# A minibinder against the helical face of FliT

A lone tryptophan, the only one in the target's sequence, sits among the helices of this site on flagellar biosynthesis protein FliT from an unclassified Erwinia. The surrounding surface mixes nonpolar patches with charged side chains. Variants of a 67-residue, two-helix minibinder were compared against it, each built on the current lead. Every structure and outcome here reflects a computed view of the interface, not a laboratory measurement.

Target sequence: MKLAPSLQQNYQHLLQLSQTMLRLANQGDWDTLVTEEAEYAATVKRIEAVTVVTPLTPVALQQLRPLLRHLLDNEIEIRRLVKRRQDELGQLMNNNTQQKNVLKAYGNMAGNVLMHPTASR

Starting binder: SEEEDEEMYEELEEMLEEAEELREEDGEDDEEIEFLIEAIKTLMKFYEMFESFRKILKFLAGEEEEE

A model of the two together, with the target as the first chain:
């Protein structure tokens, strides 16, 4: 038996959200990504509620496999981009600490001119 | 995997701790540190949610190791 139209629409919506979330992750728009994930989670809940009552047949599952694989591939990529962003934040935090350490050292040496001043105040 | 997510989340917890210490040291009007704290918290939300994503996809797909 084929997938019911309303359930098919929910899976298509899930794919659309997944692709939007991947695009937002690539753009670095993390705040909007969190908002889209909320709708993704709500859509998943709708699919779960129907699927618990009426489990997918093997035929319906075969029809969904390409979409589900696409969702999985997108999730893997989003996770990779989140990990990369995490590394970027780590670098920004390290740079911020270095900048503050230089400012503190410069302030402590205010009576002595550094040979190579790197920042004005 | 769930283990990778836990490791990445723990790193974010450590980073958040460090950023909050930086904020306390500076008397805390620093917009750059506030940006870092908010960005880290945002990423932590994703790791909390990825487990749900993966569980649902594996349930529906039946393709991964179901054993």
């Amino acid at each position: 038996m084929k997938l019911a139209p309303s359930l098919q629409q929910n899976y298509q919506h899930l794919l659309q959200l997944s692709q939007t979330m991947l695009r937002l992750a690539n753009q670095g728009d993390w705040d909007t990504l969190v908002t889209e994930e909320a709708e993704y989670a709500a859509t998943v809940k709708r699919i779960e509620a129907v699927t618990v009552v009426t489990p997918l047949t093997p035929v319906a599952l075969q029809q969904l496999r390409p979409l589900l694989r696409h969702l999985l591939d997108n999730e893997i990529e989003i996770r990779r981009l989140v990990k990369r962003r995490q590394d970027e934040l780590g670098q920004l935090m390290n740079n911020n600490t270095q900048q503050k350490n230089v400012l503190k050292a410069y302030g402590n040496m205010a009576g002595n001119v550094l040979m190579h001043p790197t920042a004005s105040r | 995997s769930e283990e990778e997510d836990e490791e990445m989340y723990e790193e974010l917890e450590e980073m958040l701790e460090e950023a909050e210490e930086l904020r306390e040291e500076d008397g805390e009007d620093d917009e750059e540190i506030e940006f870092l704290i908010e960005a880290i918290k945002t990423l932590m939300k994703f790791y909390e949610m990825f487990e749900s994503f993966r569980k649902i996809l594996k349930f529906l797909a039946g393709e991964e190791e179901e054993e």

At the start, binder helix 1 ran along FliT from R79 to K104, while helix 2 crossed FliT L89, W30 and V82 and continued toward L68. All mutations below were made in the binder.

## The middle and far end of helix 2

The E11→D, D30→Q, L43→Y variant was predicted to perform far worse against the target than the starting design. Binder L43 had rested against FliT R85, Q86 and L89, while binder E11 hydrogen-bonded to FliT Q86 and binder D30 paired with FliT K100. The variant could not be placed reliably, so its contacts were unknown. Tyrosine may have been too bulky for the leucine's place, but the other mutations could also have contributed.

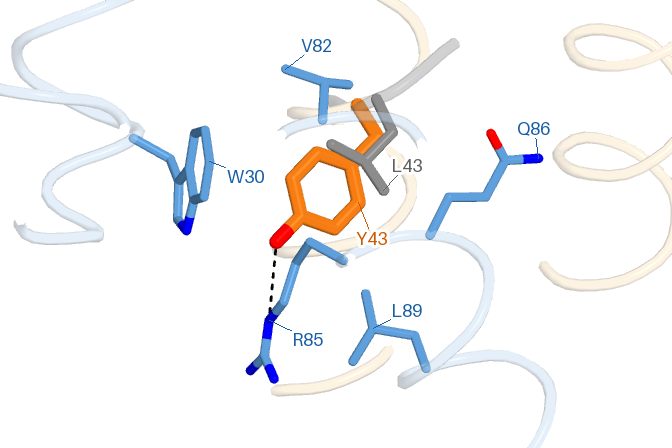
L43→Y near FliT W30, V82, R85, Q86 and L89, with the old side chain in gray, the new one in orange and target residues in blue. Dashes in these pictures mark polar contacts in a single prediction; the text goes by what most predictions agree on, which may be fewer bonds.

Predicted affinity for the E63→M, E64→D variant stayed about the same. Binder position 63 exchanged a salt bridge with FliT R65 for packing against FliT T51, and position 64 went from grazing FliT L72 to lying against L61. The salt bridge appeared replaceable, and the starting design remained the current lead.

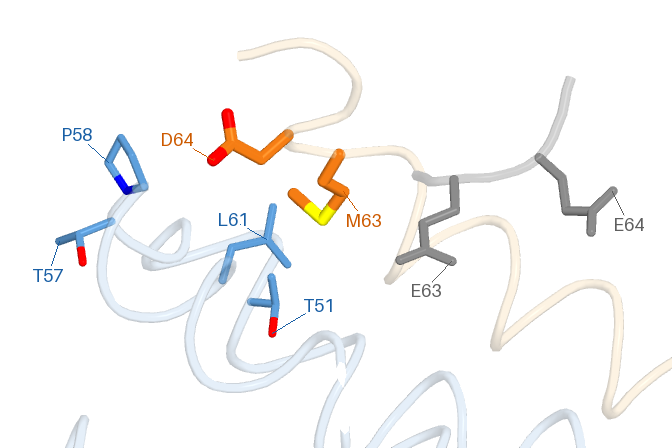
E63→M and E64→D near FliT T51, T57, P58 and L61, with the old binder overlaid on the new pose.

## Around FliT Q86, L89 and M93

In the L12→S, L36→S variant, the binder's modelled hold was far weaker. Binder position 12 replaced packing against FliT Q86 with a hydrogen bond, and position 36 nearly lost contact with FliT M93. Serine covers much less surface than leucine, so lost packing was a plausible cause, though the two mutations could not be separated.

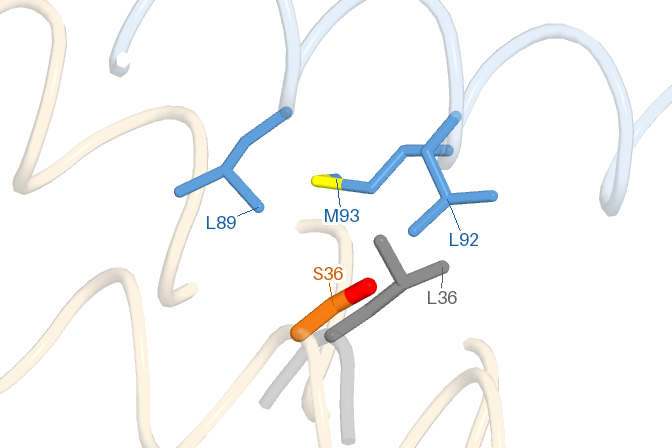
L36→S beside FliT L89, L92 and M93.

With L36→I and A39→Y, computed affinity worsened. Binder A39 had sat against FliT L89, whereas the tyrosine packed and hydrogen-bonded with FliT W30 and Y106. The binder shifted, its position 36 moving from FliT M93 to L103 and Y106, and its T42 leaving FliT W30. The new contacts apparently did not repay the displacement.

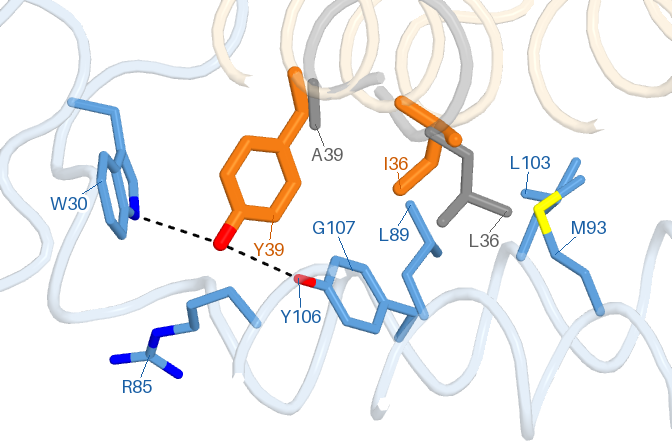
A39→Y and L36→I among FliT W30, R85, L89, M93, L103 and Y106.

Following M8→N, K45→L and M49→S, the target was expected to be bound better than by the current lead. Binder N8 kept the methionine's packing against FliT K83 and the backbone hydrogen bond to Q86, and position 45 still only brushed FliT V34. Binder S49 stayed against FliT E37 and added a hydrogen bond, as suits a hydroxyl beside a carboxylate. That bond, or a new salt bridge from binder E11 to FliT K83, may have helped. All three mutations were carried forward.

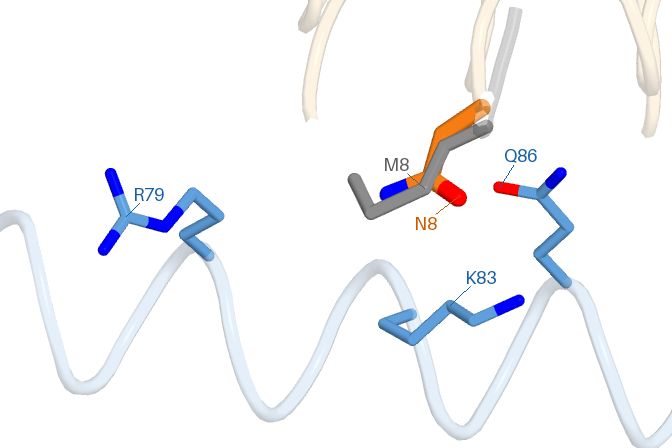
M8→N beside FliT R79, K83 and Q86.

## The central surface around FliT E37 and V82

Binding was modelled for S1→F, F50→L and E64→D, which together made little difference. Binder F50 had covered FliT I78, R79 and V82; the leucine lay against FliT E75 and R79, with a backbone hydrogen bond to E37. Binder positions 1 and 64 had little or no contact before or after. A ring did not seem essential at position 50, but the variant was not kept.

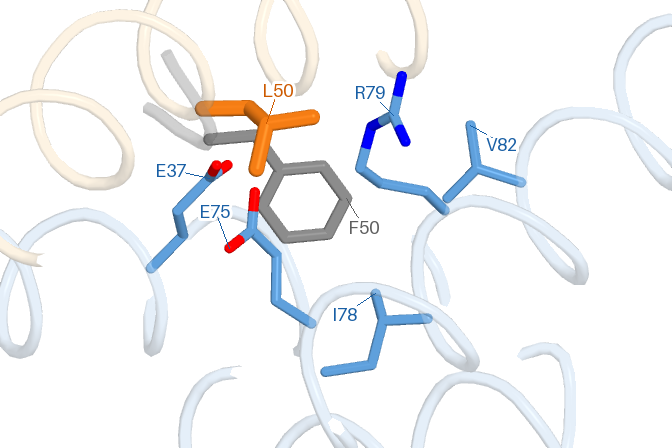
F50→L among FliT E37, E75, I78, R79 and V82.

The E11→Q, L36→E, Y47→H variant performed on par with the current lead in prediction and was set aside. Binder Q11 hydrogen-bonded to FliT Q86, giving up both an attraction to FliT K83 and a likely repulsion from D87. Binder H47 lost the tyrosine's packing against FliT V82 and its bond to Q86. Binder E36 lost FliT L92 but still lay against M93, suggesting that glutamate's methylene groups could partly stand in for leucine.

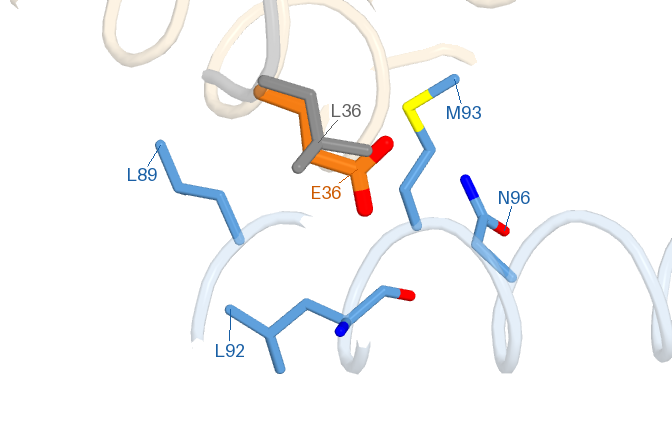
L36→E beside FliT L89, L92, M93 and N96.

Predicted affinity for the A19→Y, L22→F, F50→K variant stayed level, leaving the current lead in place. Binder Y19 packed against FliT M93, which alanine had only grazed, and hydrogen-bonded to its backbone and to FliT N96. Binder F22 lost the leucine's faint contacts. Binder K50 left FliT I78, R79 and V82 for E75 and a salt bridge with E37. These acidic neighbours probably made a positive charge tolerable there.

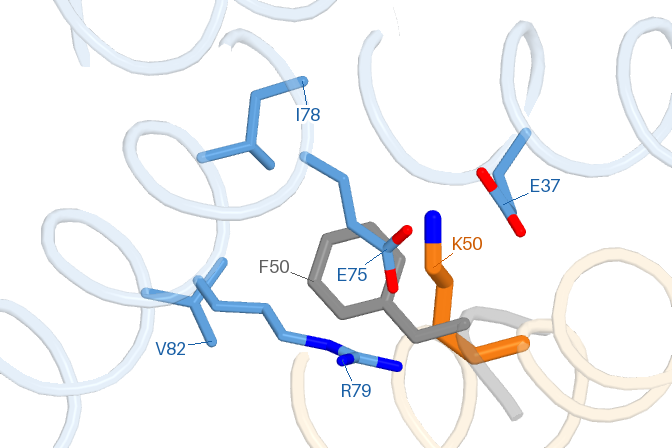
F50→K among FliT E37, E75, I78, R79 and V82.

## Along helix 2 and the connecting loop

In the L60→W, E64→V variant, the binder's predicted hold was stronger. Binder L60 had touched FliT Y11 and L68, whereas the tryptophan reached FliT T51, L56 and L61. Position 64 had no lasting contact in either form. Farther away, binder T42 gained a hydrogen bond to FliT D31, and binder L43 met FliT W30. The indole's broad nonpolar surface was a plausible contributor, though it was not tested alone. Both mutations entered the current lead.

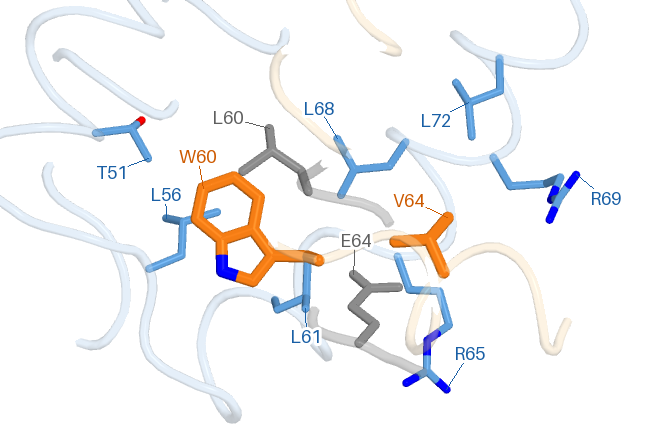
L60→W and E64→V near FliT T51, L56, L61, L68 and L72.

With L45→M and Y47→D, computed affinity worsened sharply. Binder M45 kept only a trace of the leucine's contact with FliT V34. Binder D47 formed a salt bridge with FliT R79 but gave up FliT V82 and the hydrogen bond to Q86. Since histidine had been tolerated without that bond, any cost at position 47 more likely came from removing the ring altogether or placing a negative charge in the interface.

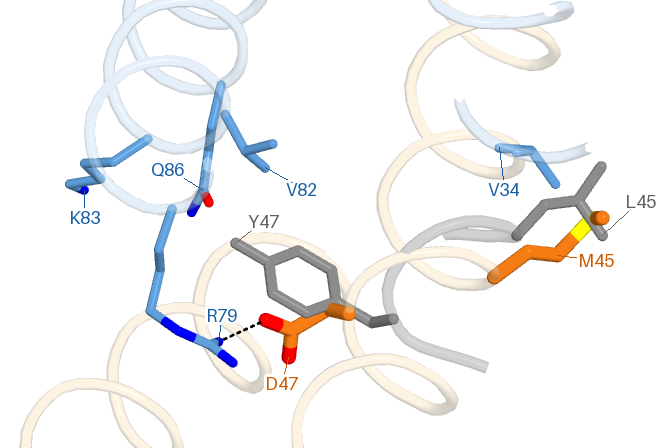
Y47→D and L45→M near FliT V34, R79, V82, K83 and Q86.

Following E28→Q and F59→Y, the target was expected to be bound about as well as by the current lead. Binder loop position 28 stayed clear of the target, and position 59 went from no settled contact to skimming FliT V52. Both seemed peripheral, and neither mutation was kept.

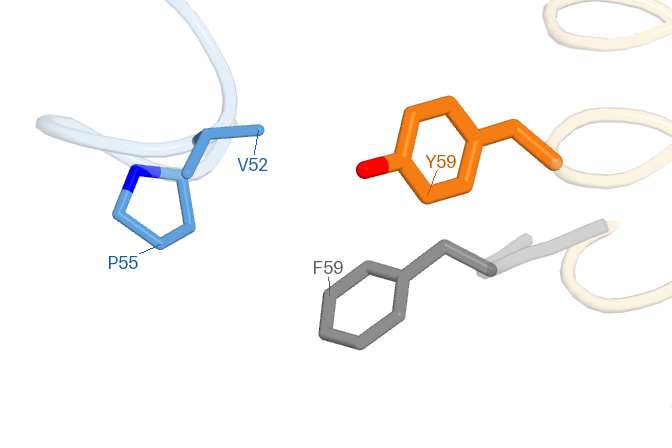
F59→Y beside FliT V52 and P55.

Binding was modelled for E32→G and F59→L, which neither helped nor hurt appreciably. Binder G32 lost a faint contact with FliT N96, while binder L59 reached FliT V52, which the phenylalanine had not. A small nonpolar contact at this edge apparently added little, and the current lead stood.

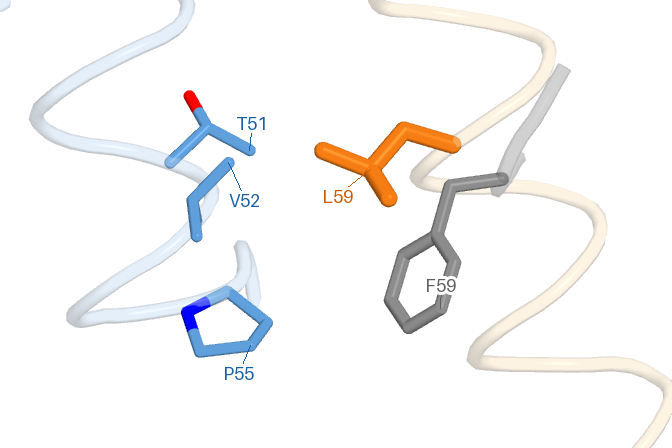
F59→L beside FliT T51, V52 and P55.

## From FliT W30 and E37 to K100

The D5→Q, I40→Y, L43→D variant was predicted to perform far worse than the current lead. Binder D5 had formed a salt bridge with FliT R79, binder I40 had grazed FliT L89, and binder L43 had nestled among FliT W30, R85, Q86 and L89. No dependable arrangement emerged for the variant. Burying a carboxylate in the leucine's place would probably be costly, although the blame could not be assigned to one mutation.

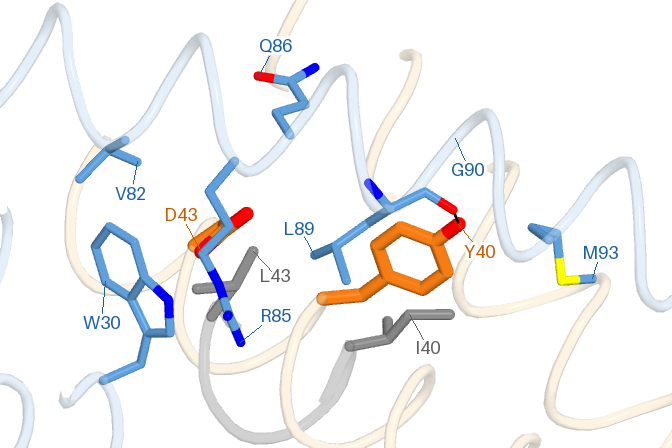
L43→D and I40→Y near FliT W30, R85, Q86, L89 and M93.

Predicted affinity for the E18→A, L43→Y, I56→F variant went down steeply. Binder Y43 kept FliT W30 and R85 but exchanged Q86 and L89 for V82. The pose moved, and binder A39 also lost FliT L89. Binder A18 nearly lost FliT M93, while binder F56 traded FliT V44 for I47. Tyrosine at position 43 had again accompanied a large loss, suggesting that this spot preferred leucine's size and shape.

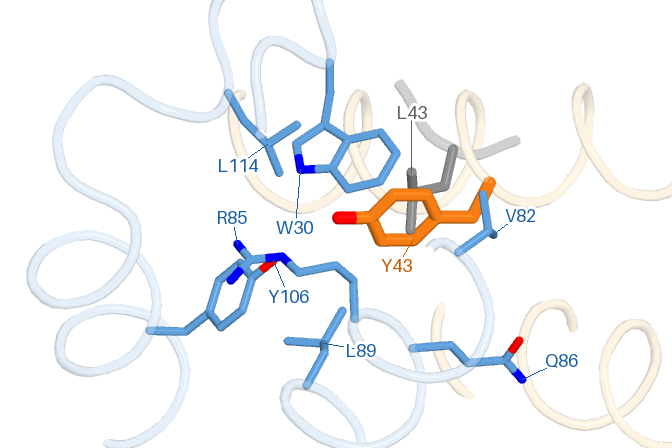
L43→Y among FliT W30, V82, R85, Q86, L89 and Y106.

In the L36→Q, S49→W variant, the binder's modelled hold was much weaker. Binder Q36 kept FliT L89 and M93 but lost L92. Where binder S49 had touched only FliT E37, tryptophan also reached FliT M21, Y40, E75 and I78. Meanwhile, binder L43 came away from FliT W30 and L89. Because the similarly sized glutamate had been tolerated at position 36, the likelier explanation was that the indole unsettled neighbouring packing.

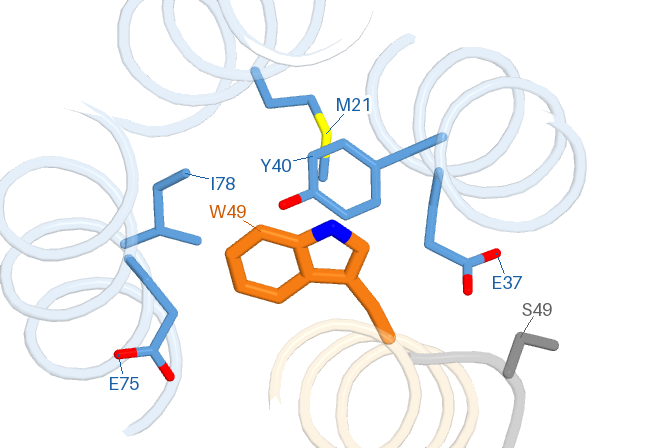
S49→W among FliT M21, E37, Y40, E75 and I78, with the old binder overlaid on the new pose.

With D30→F, E32→V and E63→Q, computed affinity worsened greatly. Binder F30 lost the salt bridge to FliT K100 and found no replacement. Binder V32 no longer grazed FliT N96, and binder Q63 gained only a light touch on FliT L61. Helix 2 also lost contacts with FliT W30, D31 and V34. Replacing two acids with nonpolar residues may have disturbed the loop, but the local contacts did not clearly explain so large a loss.

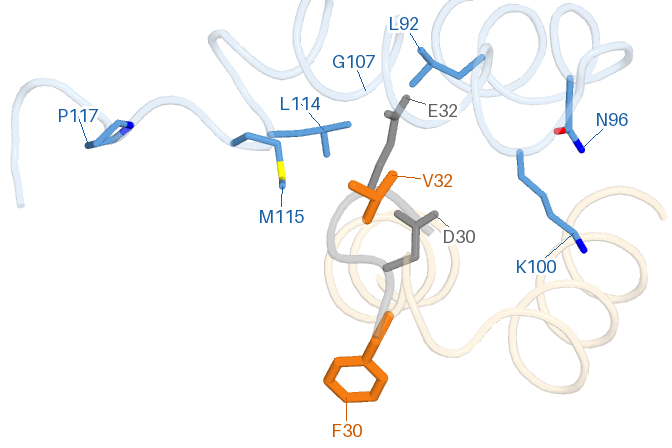
E32→V and D30→F near FliT L92, N96, K100, L114 and M115.

## Across FliT D31, Y40 and L61

Following F53→Y, I56→E and E65→D, the target was expected to be bound better than by the current lead. In that lead, binder F53 had lain against FliT Y11, L14, L68 and L71. The tyrosine instead packed against FliT E37, Y40, A41 and V44 and hydrogen-bonded to E37, a setting that plausibly suited a ring bearing a hydroxyl. Binder E56 kept FliT V44 but lost E48, and position 65 stayed out of contact. Binder F50 also left FliT M21 and Y40, so the gain may have reflected wider repacking. All three mutations were carried forward.

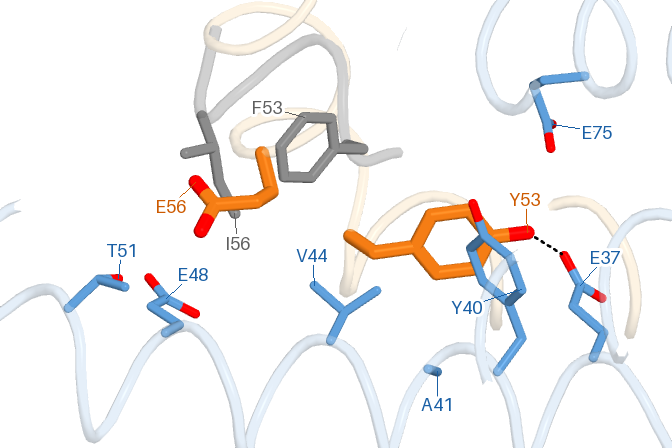
F53→Y and I56→E near FliT E37, Y40, A41, V44 and E48, with the old binder overlaid on the new pose.

Binding was modelled for T42→Q and A61→E, which left it essentially unchanged. Binder Q42 stayed against FliT W30 without the threonine's hydrogen bond to D31, and binder E61 touched FliT L72 as alanine had. Both positions seemed to have room for longer polar side chains, though neither mutation was adopted.

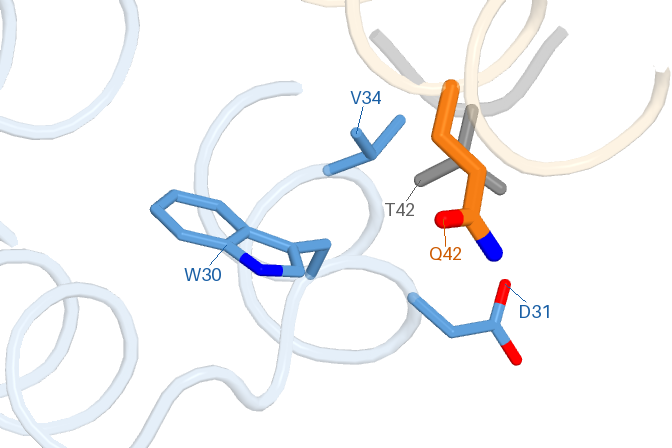
T42→Q beside FliT W30, D31 and V34.

The A19→S, L45→T, E63→Y variant was predicted to perform on par with the current lead and was not kept. Binder S19 still grazed FliT M93, and binder T45 still met FliT V34. Binder Y63 retained FliT L61, adding packing against R65 and hydrogen bonds to the backbone of L61 and Q62. Bonds near the binder's end may have gained little over those made with water.

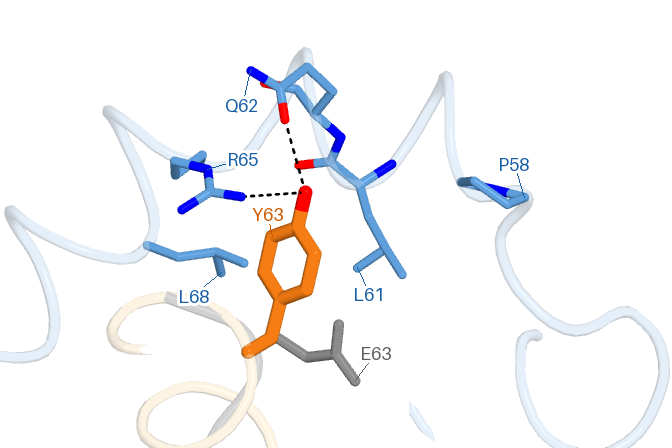
E63→Y among FliT P58, L61, Q62, R65 and L68.

## The whole interface

The best design overall carried M8→N, K45→L, M49→S, F53→Y, I56→E, L60→W, E64→V and E65→D. It was predicted to bind far better than the start, with a confidently modelled interface.

Final binder: SEEEDEENYEELEEMLEEAEELREEDGEDDEEIEFLIEAIKTLMLFYESFESYRKELKFWAGEVDEE

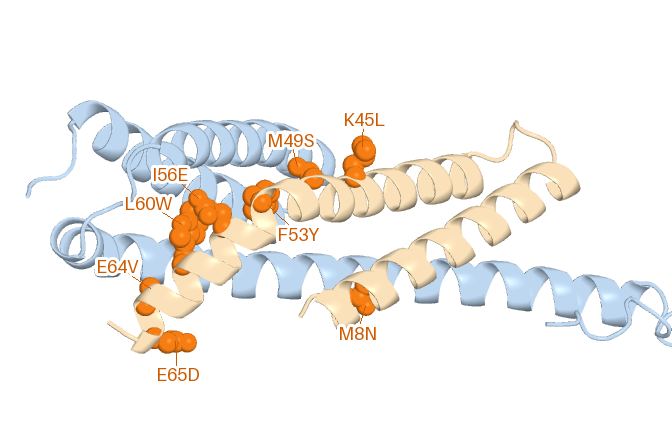
The final complex, with FliT in pale blue, the binder in pale orange and side chains that differ from the start as orange spheres.

The predictions favored a long, mostly nonpolar stripe on binder helix 2. At its centre, binder L43 lay against FliT R85, Q86 and L89, with a small alanine at position 39. Binder F46, never mutated, spanned FliT L33, E37, I78, R79 and V82, and binder Y47 met FliT V82 and Q86. Farther along, the favored combination placed a small serine at position 49 and a hydrogen-bonding tyrosine at 53, both beside FliT E37. Binder W60 ended up against FliT L14, L68, L71 and L72, with binder V64 alongside. Polar support came from binder D5, E11 and D26, paired with FliT R79, K83 and K100 respectively.

There was latitude at binder positions 50, 59 and 63, and position 36 accepted glutamate in one combination. The predictions disfavored variants with tyrosine or aspartate at 43, aspartate at 47, bulky aromatics at 39 or 49, serines at both 12 and 36, or nonpolar residues at both 30 and 32. These preferences were all inferred from grouped mutations. Overall, the predictions favored preserving the central packing, and new contacts elsewhere did not reliably make up for disturbing it.